User: The target is a DUF4878 domain-containing protein from a Sphingobacteriales bacterium.

Target sequence: MKYLIPLLFIAAFFSCNENAYVKSKDPVDAAREFIRASLDGDFKKAKLYLARDDNNQNFYKLYIDKYDKLSSIEKDGFKKSSIIVNKVENINDSTIIVNYANSFKNKNFELKVYTEKGECWVDFYYGITGNLNIE

Starting minibinder sequence: DEEEDDDDFLEALLKQALKTLEKIKKKLLKRAGGSSSSSSEEKIDRLFDKEAKRVSERIKEFKKAFE

The predicted pose of the binder on its target:
Amino acid sequence: MKYLIPLLFIAAFFSCNENAYVKSKDPVDAAREFIRASLDGDFKKAKLYLARDDNNQNFYKLYIDKYDKLSSIEKDGFKKSSIIVNKVENINDSTIIVNYANSFKNKNFELKVYTEKGECWVDFYYGITGNLNIE
Amino acid sequence: DEEEDDDDFLEALLKQALKTLEKIKKKLLKRAGGSSSSSSEEKIDRLFDKEAKRVSERIKEFKKAFE
Repeated sequence: MKYLIPLLFIAAFFSCNENAYVKSKDPVDAAREFIRASLDGDFKKAKLYLARDDNNQNFYKLYIDKYDKLSSIEKDGFKKSSIIVNKVENINDSTIIVNYANSFKNKNFELKVYTEKGECWVDFYYGITGNLNIE
Repeated sequence: DEEEDDDDFLEALLKQALKTLEKIKKKLLKRAGGSSSSSSEEKIDRLFDKEAKRVSERIKEFKKAFE
């Protein structure tokens, strides 16, 4: 009889403990989540949004490497910074460009966010190169 | 020390962009068929030179916005 009560509490505890992160389906929110994760050094979360092509994977690795070499003071500055969304431009039905800054450096960046099959992807490579115009 | 790290970051970005450009250039030259036209190869070379300049300037701006 004594074990039945503890087992019921354990089962109730498991049922109440579901706080899994869900990737945003709103393009502007996806951009904000990617930017926040990138500023925080939460690269597991950032990679959920990062476009899967080789260019994005390779260029974001360079960002990670740079971030990991930053001093604790610089990282703290990025982690405490606010995101400033300067402009959101709709390119077409499935693609936006977000111009943003962080309050620590106050420099403008651009990201492209596109939607495929109801899922948002961040094109960080666009922010670096503006996409190559060669076909 | 910070400036040195920033120069290394800029160099890494430029190197990666060059690798991407070279991969695209090889694909376009393969489609052109090599000897199909020296005019086509010259157009591809000029396009890549122009694009390399544009990308280099954009990477410099990206680095400033990151700093």

Model: Every structure and binding outcome discussed here is computed rather than measured.

User: What happens if the binder takes alanine 12 to leucine and phenylalanine 66 to leucine?

Model: Predicted affinity decreases, and the binder cannot be placed reliably. In the starting design, Ala12 touches the target's Leu62, while Phe66 rests against its Tyr63, Lys66 and Phe109. Crowding at 12 or losing the ring at 66 could be responsible.

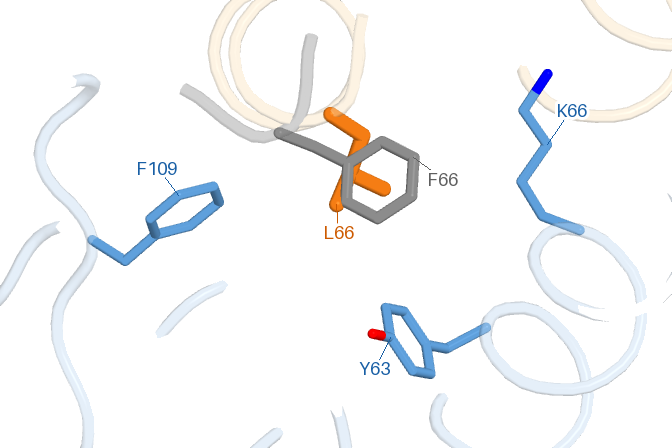
Phenylalanine 66 to leucine beside target Tyr63, Lys66 and Phe109, with the old side chain gray, the new one orange and target residues blue. The close-ups each come from a single predicted structure, whose polar contacts are dashed; a bond that most other predictions lack is treated as absent in the text.

User: And leucine 13 to aspartate?

Model: The modelled interface deteriorates sharply, with no dependable placement. Leu13, in the first helix, lies against the target's Phe59 and Leu62. Burying a charge among these nonpolar residues is probably costly.

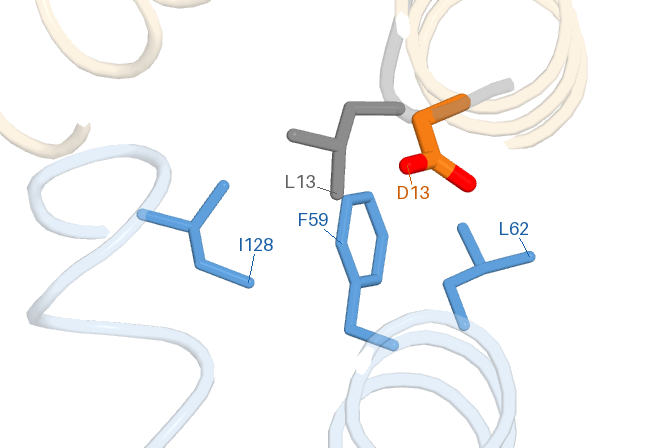
Leucine 13 to aspartate, overlaid on the earlier pose, with target Phe59, Leu62 and Ile128.

User: What about alanine 65 to proline?

Model: This is predicted to weaken binding, and the arrangement becomes uncertain. Ala65 touches the target's Phe109 near the end of the second helix. Proline lacks a backbone NH for helical hydrogen bonding and may distort that stretch.

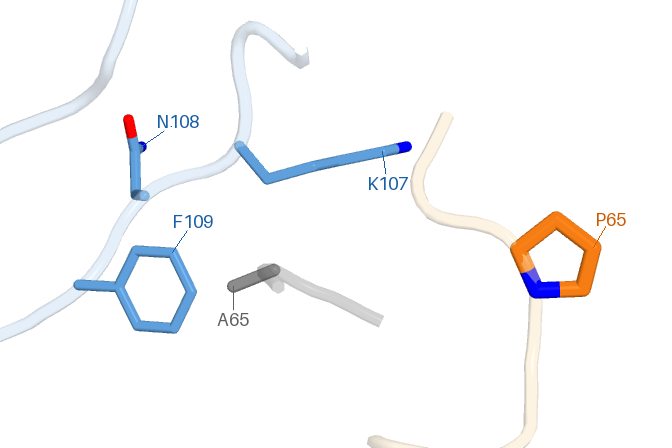
Alanine 65 to proline, overlaid on the earlier pose, with target Lys107, Asn108 and Phe109.

User: How does arginine 58 to glutamate fare?

Model: Predicted affinity decreases steeply, and no credible complex emerges. From the second helix, Arg58 forms a salt bridge with the target's Glu110, hydrogen-bonds to its Tyr126 backbone and lies along Thr129 and Gly130. Glutamate cannot donate that hydrogen bond and would likely repel Glu110.

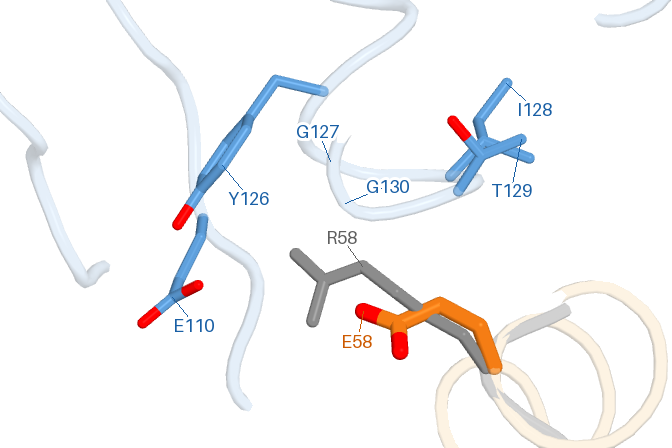
Arginine 58 to glutamate, overlaid on the earlier pose, with target Glu110 and Tyr126 through Gly130.

User: What does aspartate 5 to glutamate do?

Model: Predicted affinity is essentially unchanged, so the starting design remains the current lead. Asp5 only grazes the target's Lys66, whereas the longer glutamate makes a salt bridge with its Lys69. Water may compete too well at this edge for the pairing to help.

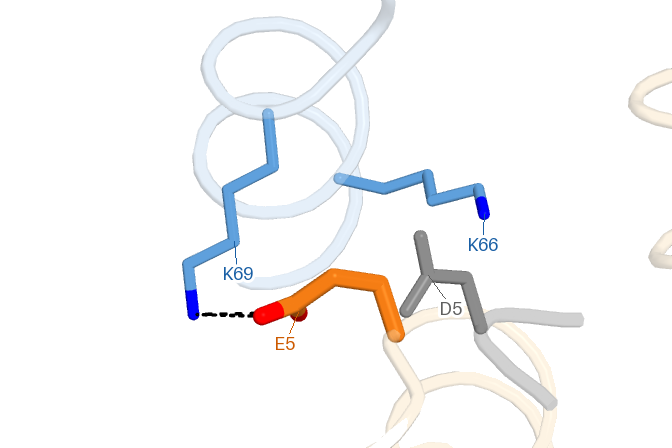
Aspartate 5 to glutamate, with target Lys66 and Lys69.

User: And alanine 65 to glutamine?

Model: The modelled interface improves, making this design the current lead. Both residues touch the target's Phe109, so no new partner explains the gain. Glutamine may cover more of that ring and, unlike proline, suits a helix.

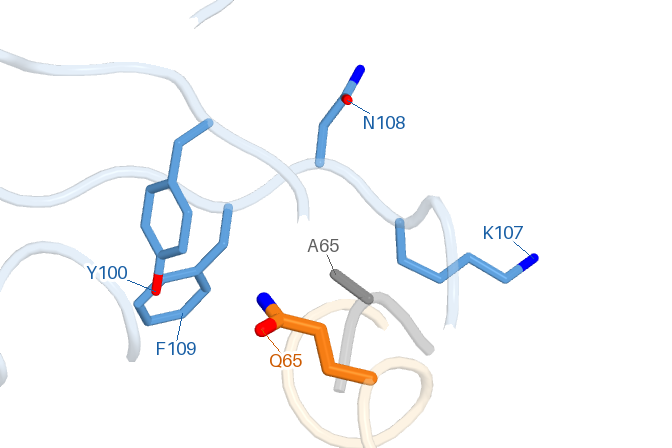
Alanine 65 to glutamine, with target Tyr100, Lys107, Asn108 and Phe109.

User: What about phenylalanine 62 to leucine?

Model: The substitution is predicted to weaken binding greatly, leaving no trustworthy placement. The binder's Phe62 nestles among the target's Phe109, Phe124 and Ile128. Leucine is hydrophobic too, but probably cannot fill the space as a broad, flat ring does.

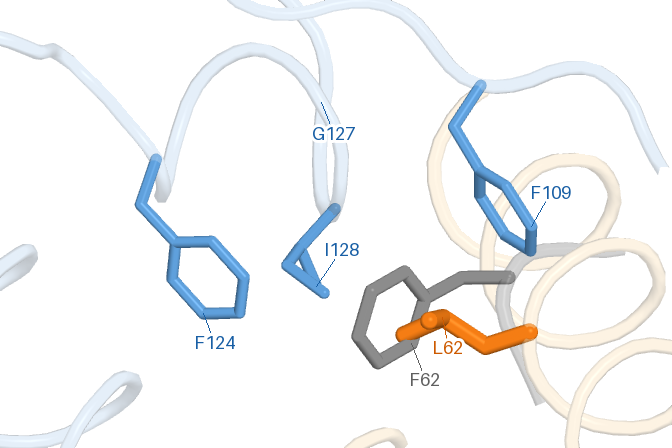
Phenylalanine 62 to leucine, with target Phe109, Phe124, Gly127 and Ile128.

User: How about leucine 28 to alanine?

Model: Predicted affinity increases, and this becomes the current lead. Neither residue touches the target consistently here, and the binder's Arg54 loses its hydrogen bond to the target's Asn131 backbone. The contacts do not explain the gain.

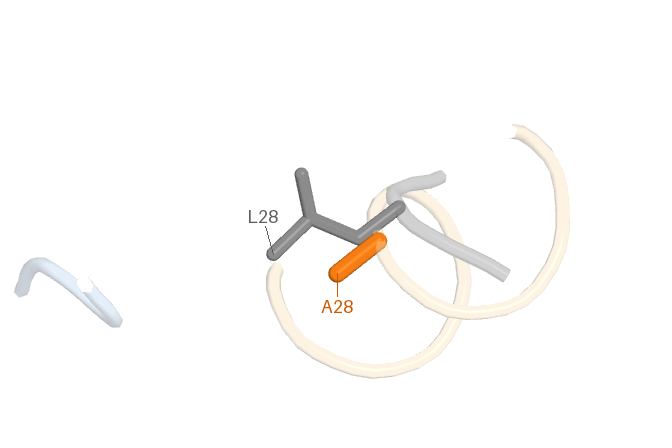
Leucine 28 to alanine, with no target residue near enough to draw.

User: With Ala28 in place, what does phenylalanine 62 to leucine do?

Model: The modelled interface again deteriorates severely. Leucine leaves the target's Phe109, Phe124 and Ile128, making only a backbone hydrogen bond to its Lys107. The binder sits differently, with Phe9 and Ala12 coming off the target's Leu62, which suggests the ring helps position both helices.

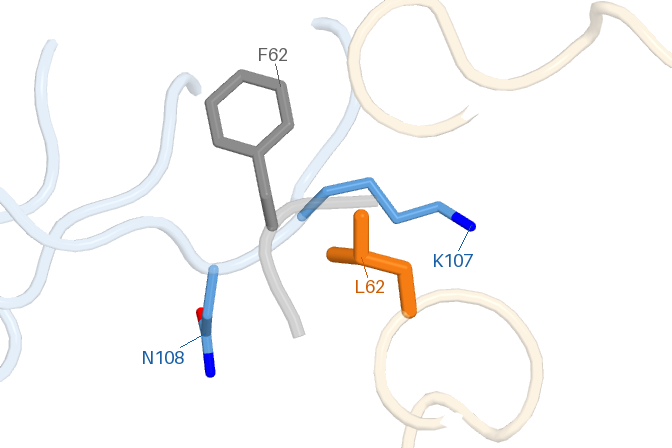
Phenylalanine 62 to leucine, with the old binder overlaid on the new pose beside target Lys107 and Asn108.

User: What comes of leucine 13 to methionine?

Model: Predicted affinity decreases. In the current lead, Leu13 touches the target's Phe59, Leu62 and Ile128, but methionine misses Ile128. The binder's Ile59 also loses Ile128, and Arg58 swaps backbone partners. The flexible chain seems to fit less snugly in these surroundings.

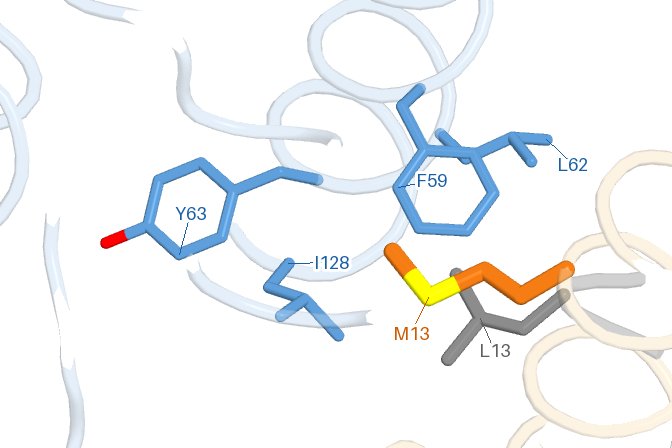
Leucine 13 to methionine, with target Phe59, Leu62, Tyr63 and Ile128.

User: And aspartate 6 to asparagine?

Model: This is predicted to strengthen binding and joins the current lead. A salt bridge with the target's Lys66 becomes a hydrogen bond. Farther away, the binder's Ala28 and Glu51 gain contact with the target's Ile134 while Phe48 loses it. Removing a charge from the binder's very acidic N-terminal stretch may ease internal repulsion.

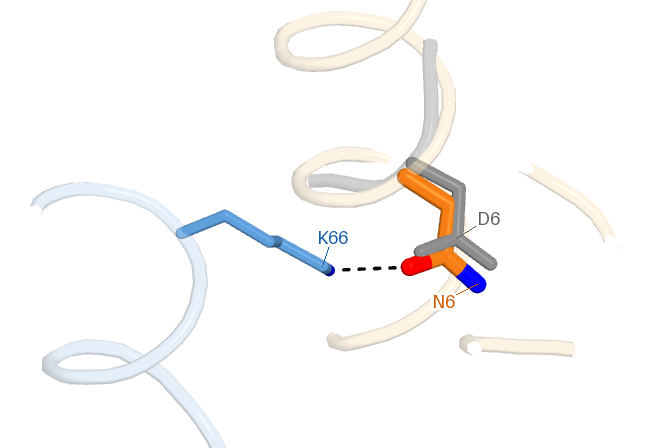
Aspartate 6 to asparagine, with target Lys66.

User: What about arginine 58 to histidine?

Model: The modelled interface deteriorates. Histidine still touches the target's Thr129 and Gly130, but loses the Glu110 salt bridge, the Ile128 contact and the hydrogen bonds to the Tyr126 and Gly127 backbone. Shorter and mostly neutral, it apparently cannot match arginine's reach or charge.

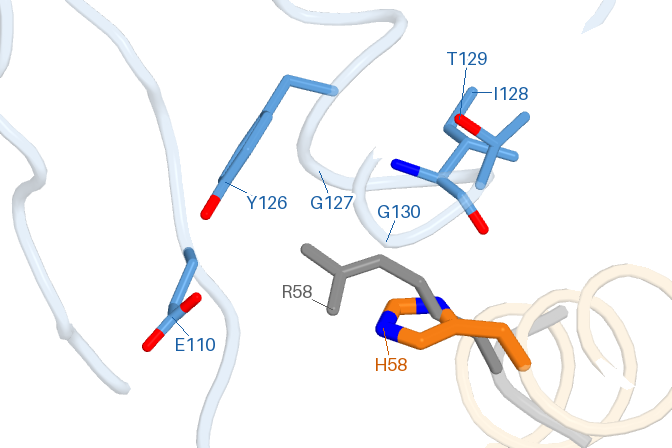
Arginine 58 to histidine, with target Glu110 and Tyr126 through Gly130.

User: How do phenylalanine 9 to isoleucine and arginine 54 to leucine work together?

Model: They are predicted to weaken binding. Phe9 covers the target's Leu62, Tyr63 and Lys66, whereas isoleucine just brushes Leu62. Leucine cannot replace Arg54's hydrogen bond to the target's Thr129 backbone, and the binder settles in a different position. Either loss could account for the result.

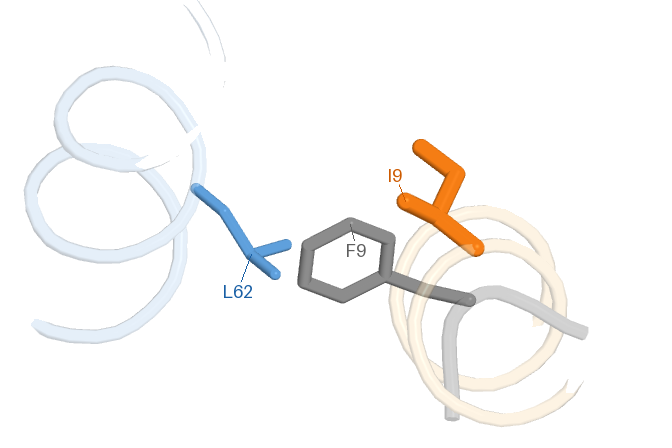
Phenylalanine 9 to isoleucine, with the old binder overlaid on the new pose beside target Leu62.

User: And leucine 47 to methionine with glutamate 51 to isoleucine?

Model: Predicted affinity decreases. Leu47 leans on the target's Ile134, which methionine hardly reaches. Glu51 runs along the target's Leu132, Asn133 and Ile134 and hydrogen-bonds to the Asn133 backbone, while isoleucine keeps only Ile134. This loop may need a polar partner, though the two effects cannot be separated.

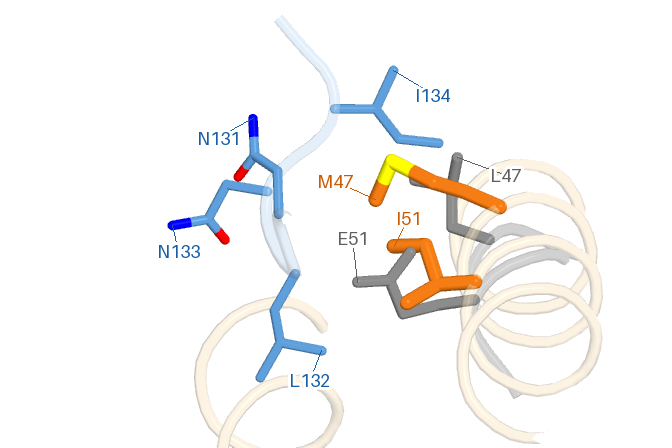
Glutamate 51 to isoleucine and leucine 47 to methionine, with target Asn131 through Ile134.

User: What happens with phenylalanine 62 to methionine?

Model: Predicted affinity decreases drastically, and the binder's position is unresolved. Like leucine, methionine gives up the aromatic ring that meets the target's Phe109, Phe124 and Ile128. Hydrophobicity alone appears insufficient there.

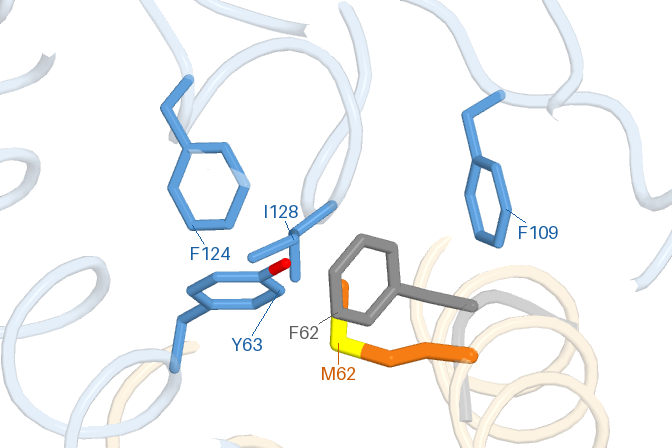
Phenylalanine 62 to methionine, with target Tyr63, Phe109, Phe124 and Ile128.

User: How about arginine 31 to valine?

Model: The modelled interface deteriorates. Arg31, in the first helix, forms a salt bridge with the target's terminal Glu135, while valine makes no lasting contact. Other contacts reshuffle, but the lost charge pair and valine's poorer fit to helices are plausible causes.

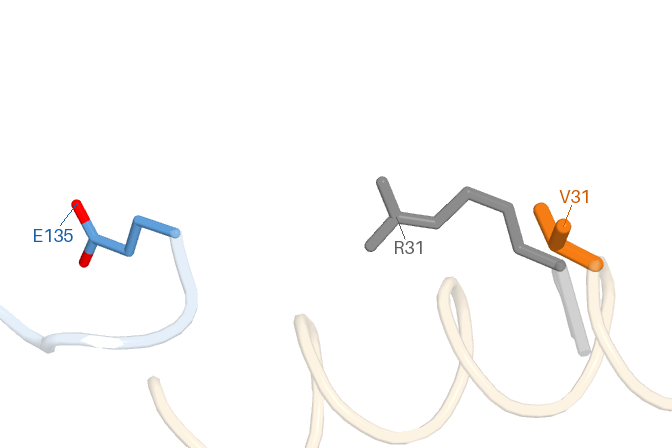
Arginine 31 to valine, with target Glu135.

User: What about leucine 13 to methionine together with threonine 20 to isoleucine?

Model: The pair is predicted to strengthen binding, and both enter the current lead. Thr20 touches only the target's Leu132, while isoleucine also reaches Phe59 and Tyr125, trading a hydroxyl for hydrocarbon in a largely nonpolar spot. Met13 now retains all of leucine's partners, including the target's Ile128. Since methionine alone was unfavorable earlier, Ile20 is the likelier contributor, but no design isolates it.

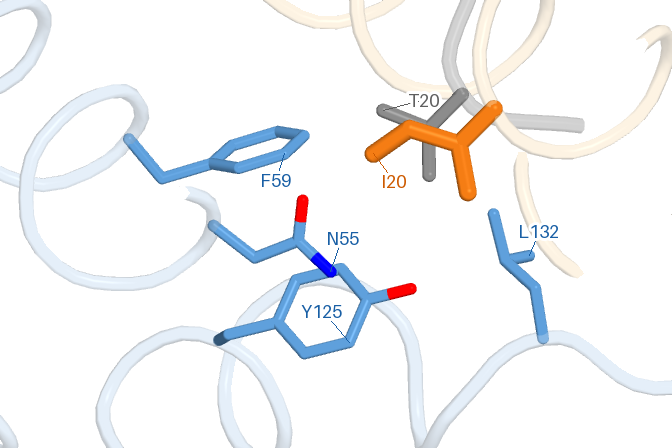
Threonine 20 to isoleucine, with target Asn55, Phe59, Tyr125 and Leu132.

User: And methionine 13 to tyrosine with arginine 54 to alanine?

Model: Predicted affinity decreases. Tyrosine keeps methionine's partners and adds hydrogen bonds to the backbone of the target's Phe59 and Tyr63, but the binder's Phe9 loses the target's Leu62. Alanine forfeits Arg54's hydrogen bond to the target's Thr129 backbone. Crowding by the ring, the missing arginine or both may be responsible.

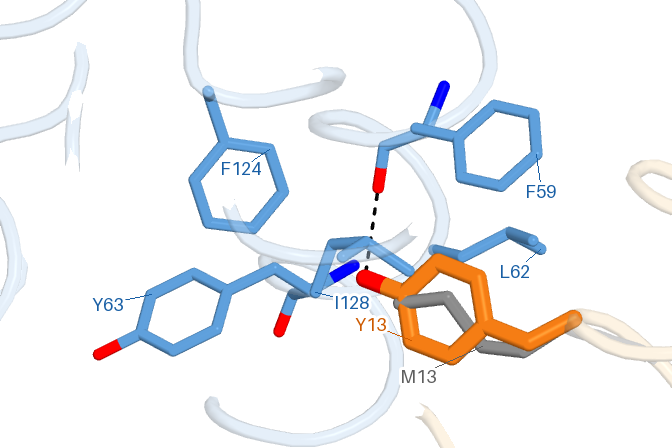
Methionine 13 to tyrosine, with target Phe59, Leu62, Tyr63, Phe124 and Ile128.

User: What does arginine 58 to isoleucine do?

Model: It is predicted to weaken binding. Isoleucine touches only the target's Ile128, giving up the Glu110 salt bridge, the backbone hydrogen bonds and the contacts with Thr129 and Gly130. As with glutamate and histidine, the site seems to miss a long, positively charged hydrogen-bond donor.

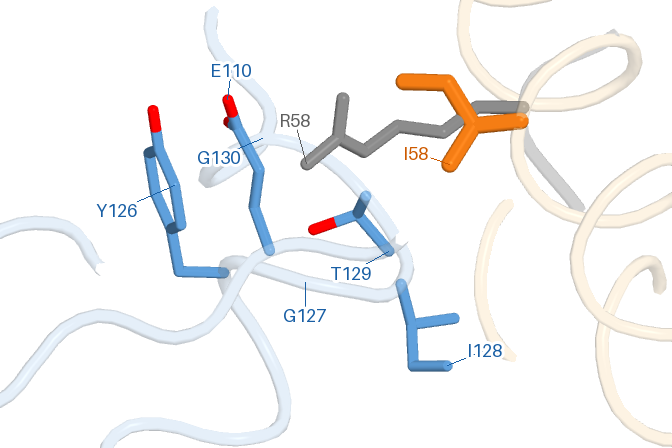
Arginine 58 to isoleucine, with target Glu110 and Tyr126 through Gly130.

User: Which design is best overall?

Model: The current lead, which combines aspartate 6 to asparagine, leucine 13 to methionine, threonine 20 to isoleucine, leucine 28 to alanine and alanine 65 to glutamine. Its predicted affinity is much higher than the starting design's, and its interface is modelled with confidence.

Its sequence is: DEEEDNDDFLEAMLKQALKILEKIKKKALKRAGGSSSSSSEEKIDRLFDKEAKRVSERIKEFKKQFE

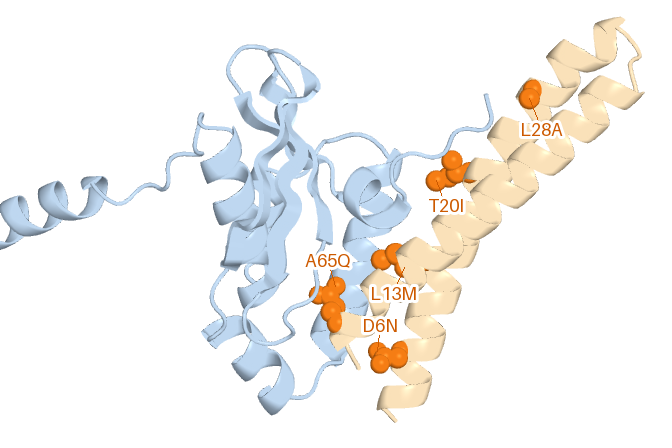
The whole final complex, with the target pale blue, the binder pale orange and side chains that differ from the start as orange spheres.

User: So what does this target want from a binder?

Model: The predictions favor a hydrophobic face spanning both helices. The clearest requirements are on the binder's second helix: an aromatic ring at 62 against the target's Phe109, Phe124 and Ile128, and arginine at 58 to pair with Glu110 and hydrogen-bond to the backbone around Tyr126. On the first helix, they favor a nonpolar residue at 13 against the target's Phe59 and Leu62, with methionine doing well only alongside Ile20, which reaches the target's Phe59, Tyr125 and Leu132.

Around this core, they favor the binder's Asn6, Ala28, Arg31 and Gln65. Its Phe9, Ala12, Leu47, Glu51, Arg54 and Phe66 also look worth keeping, though each is changed only as part of a pair. The predictions argue against a negative charge at 13 or 58, a nonaromatic chain at 62, proline at 65, and assuming that an extra salt bridge at the edge will help.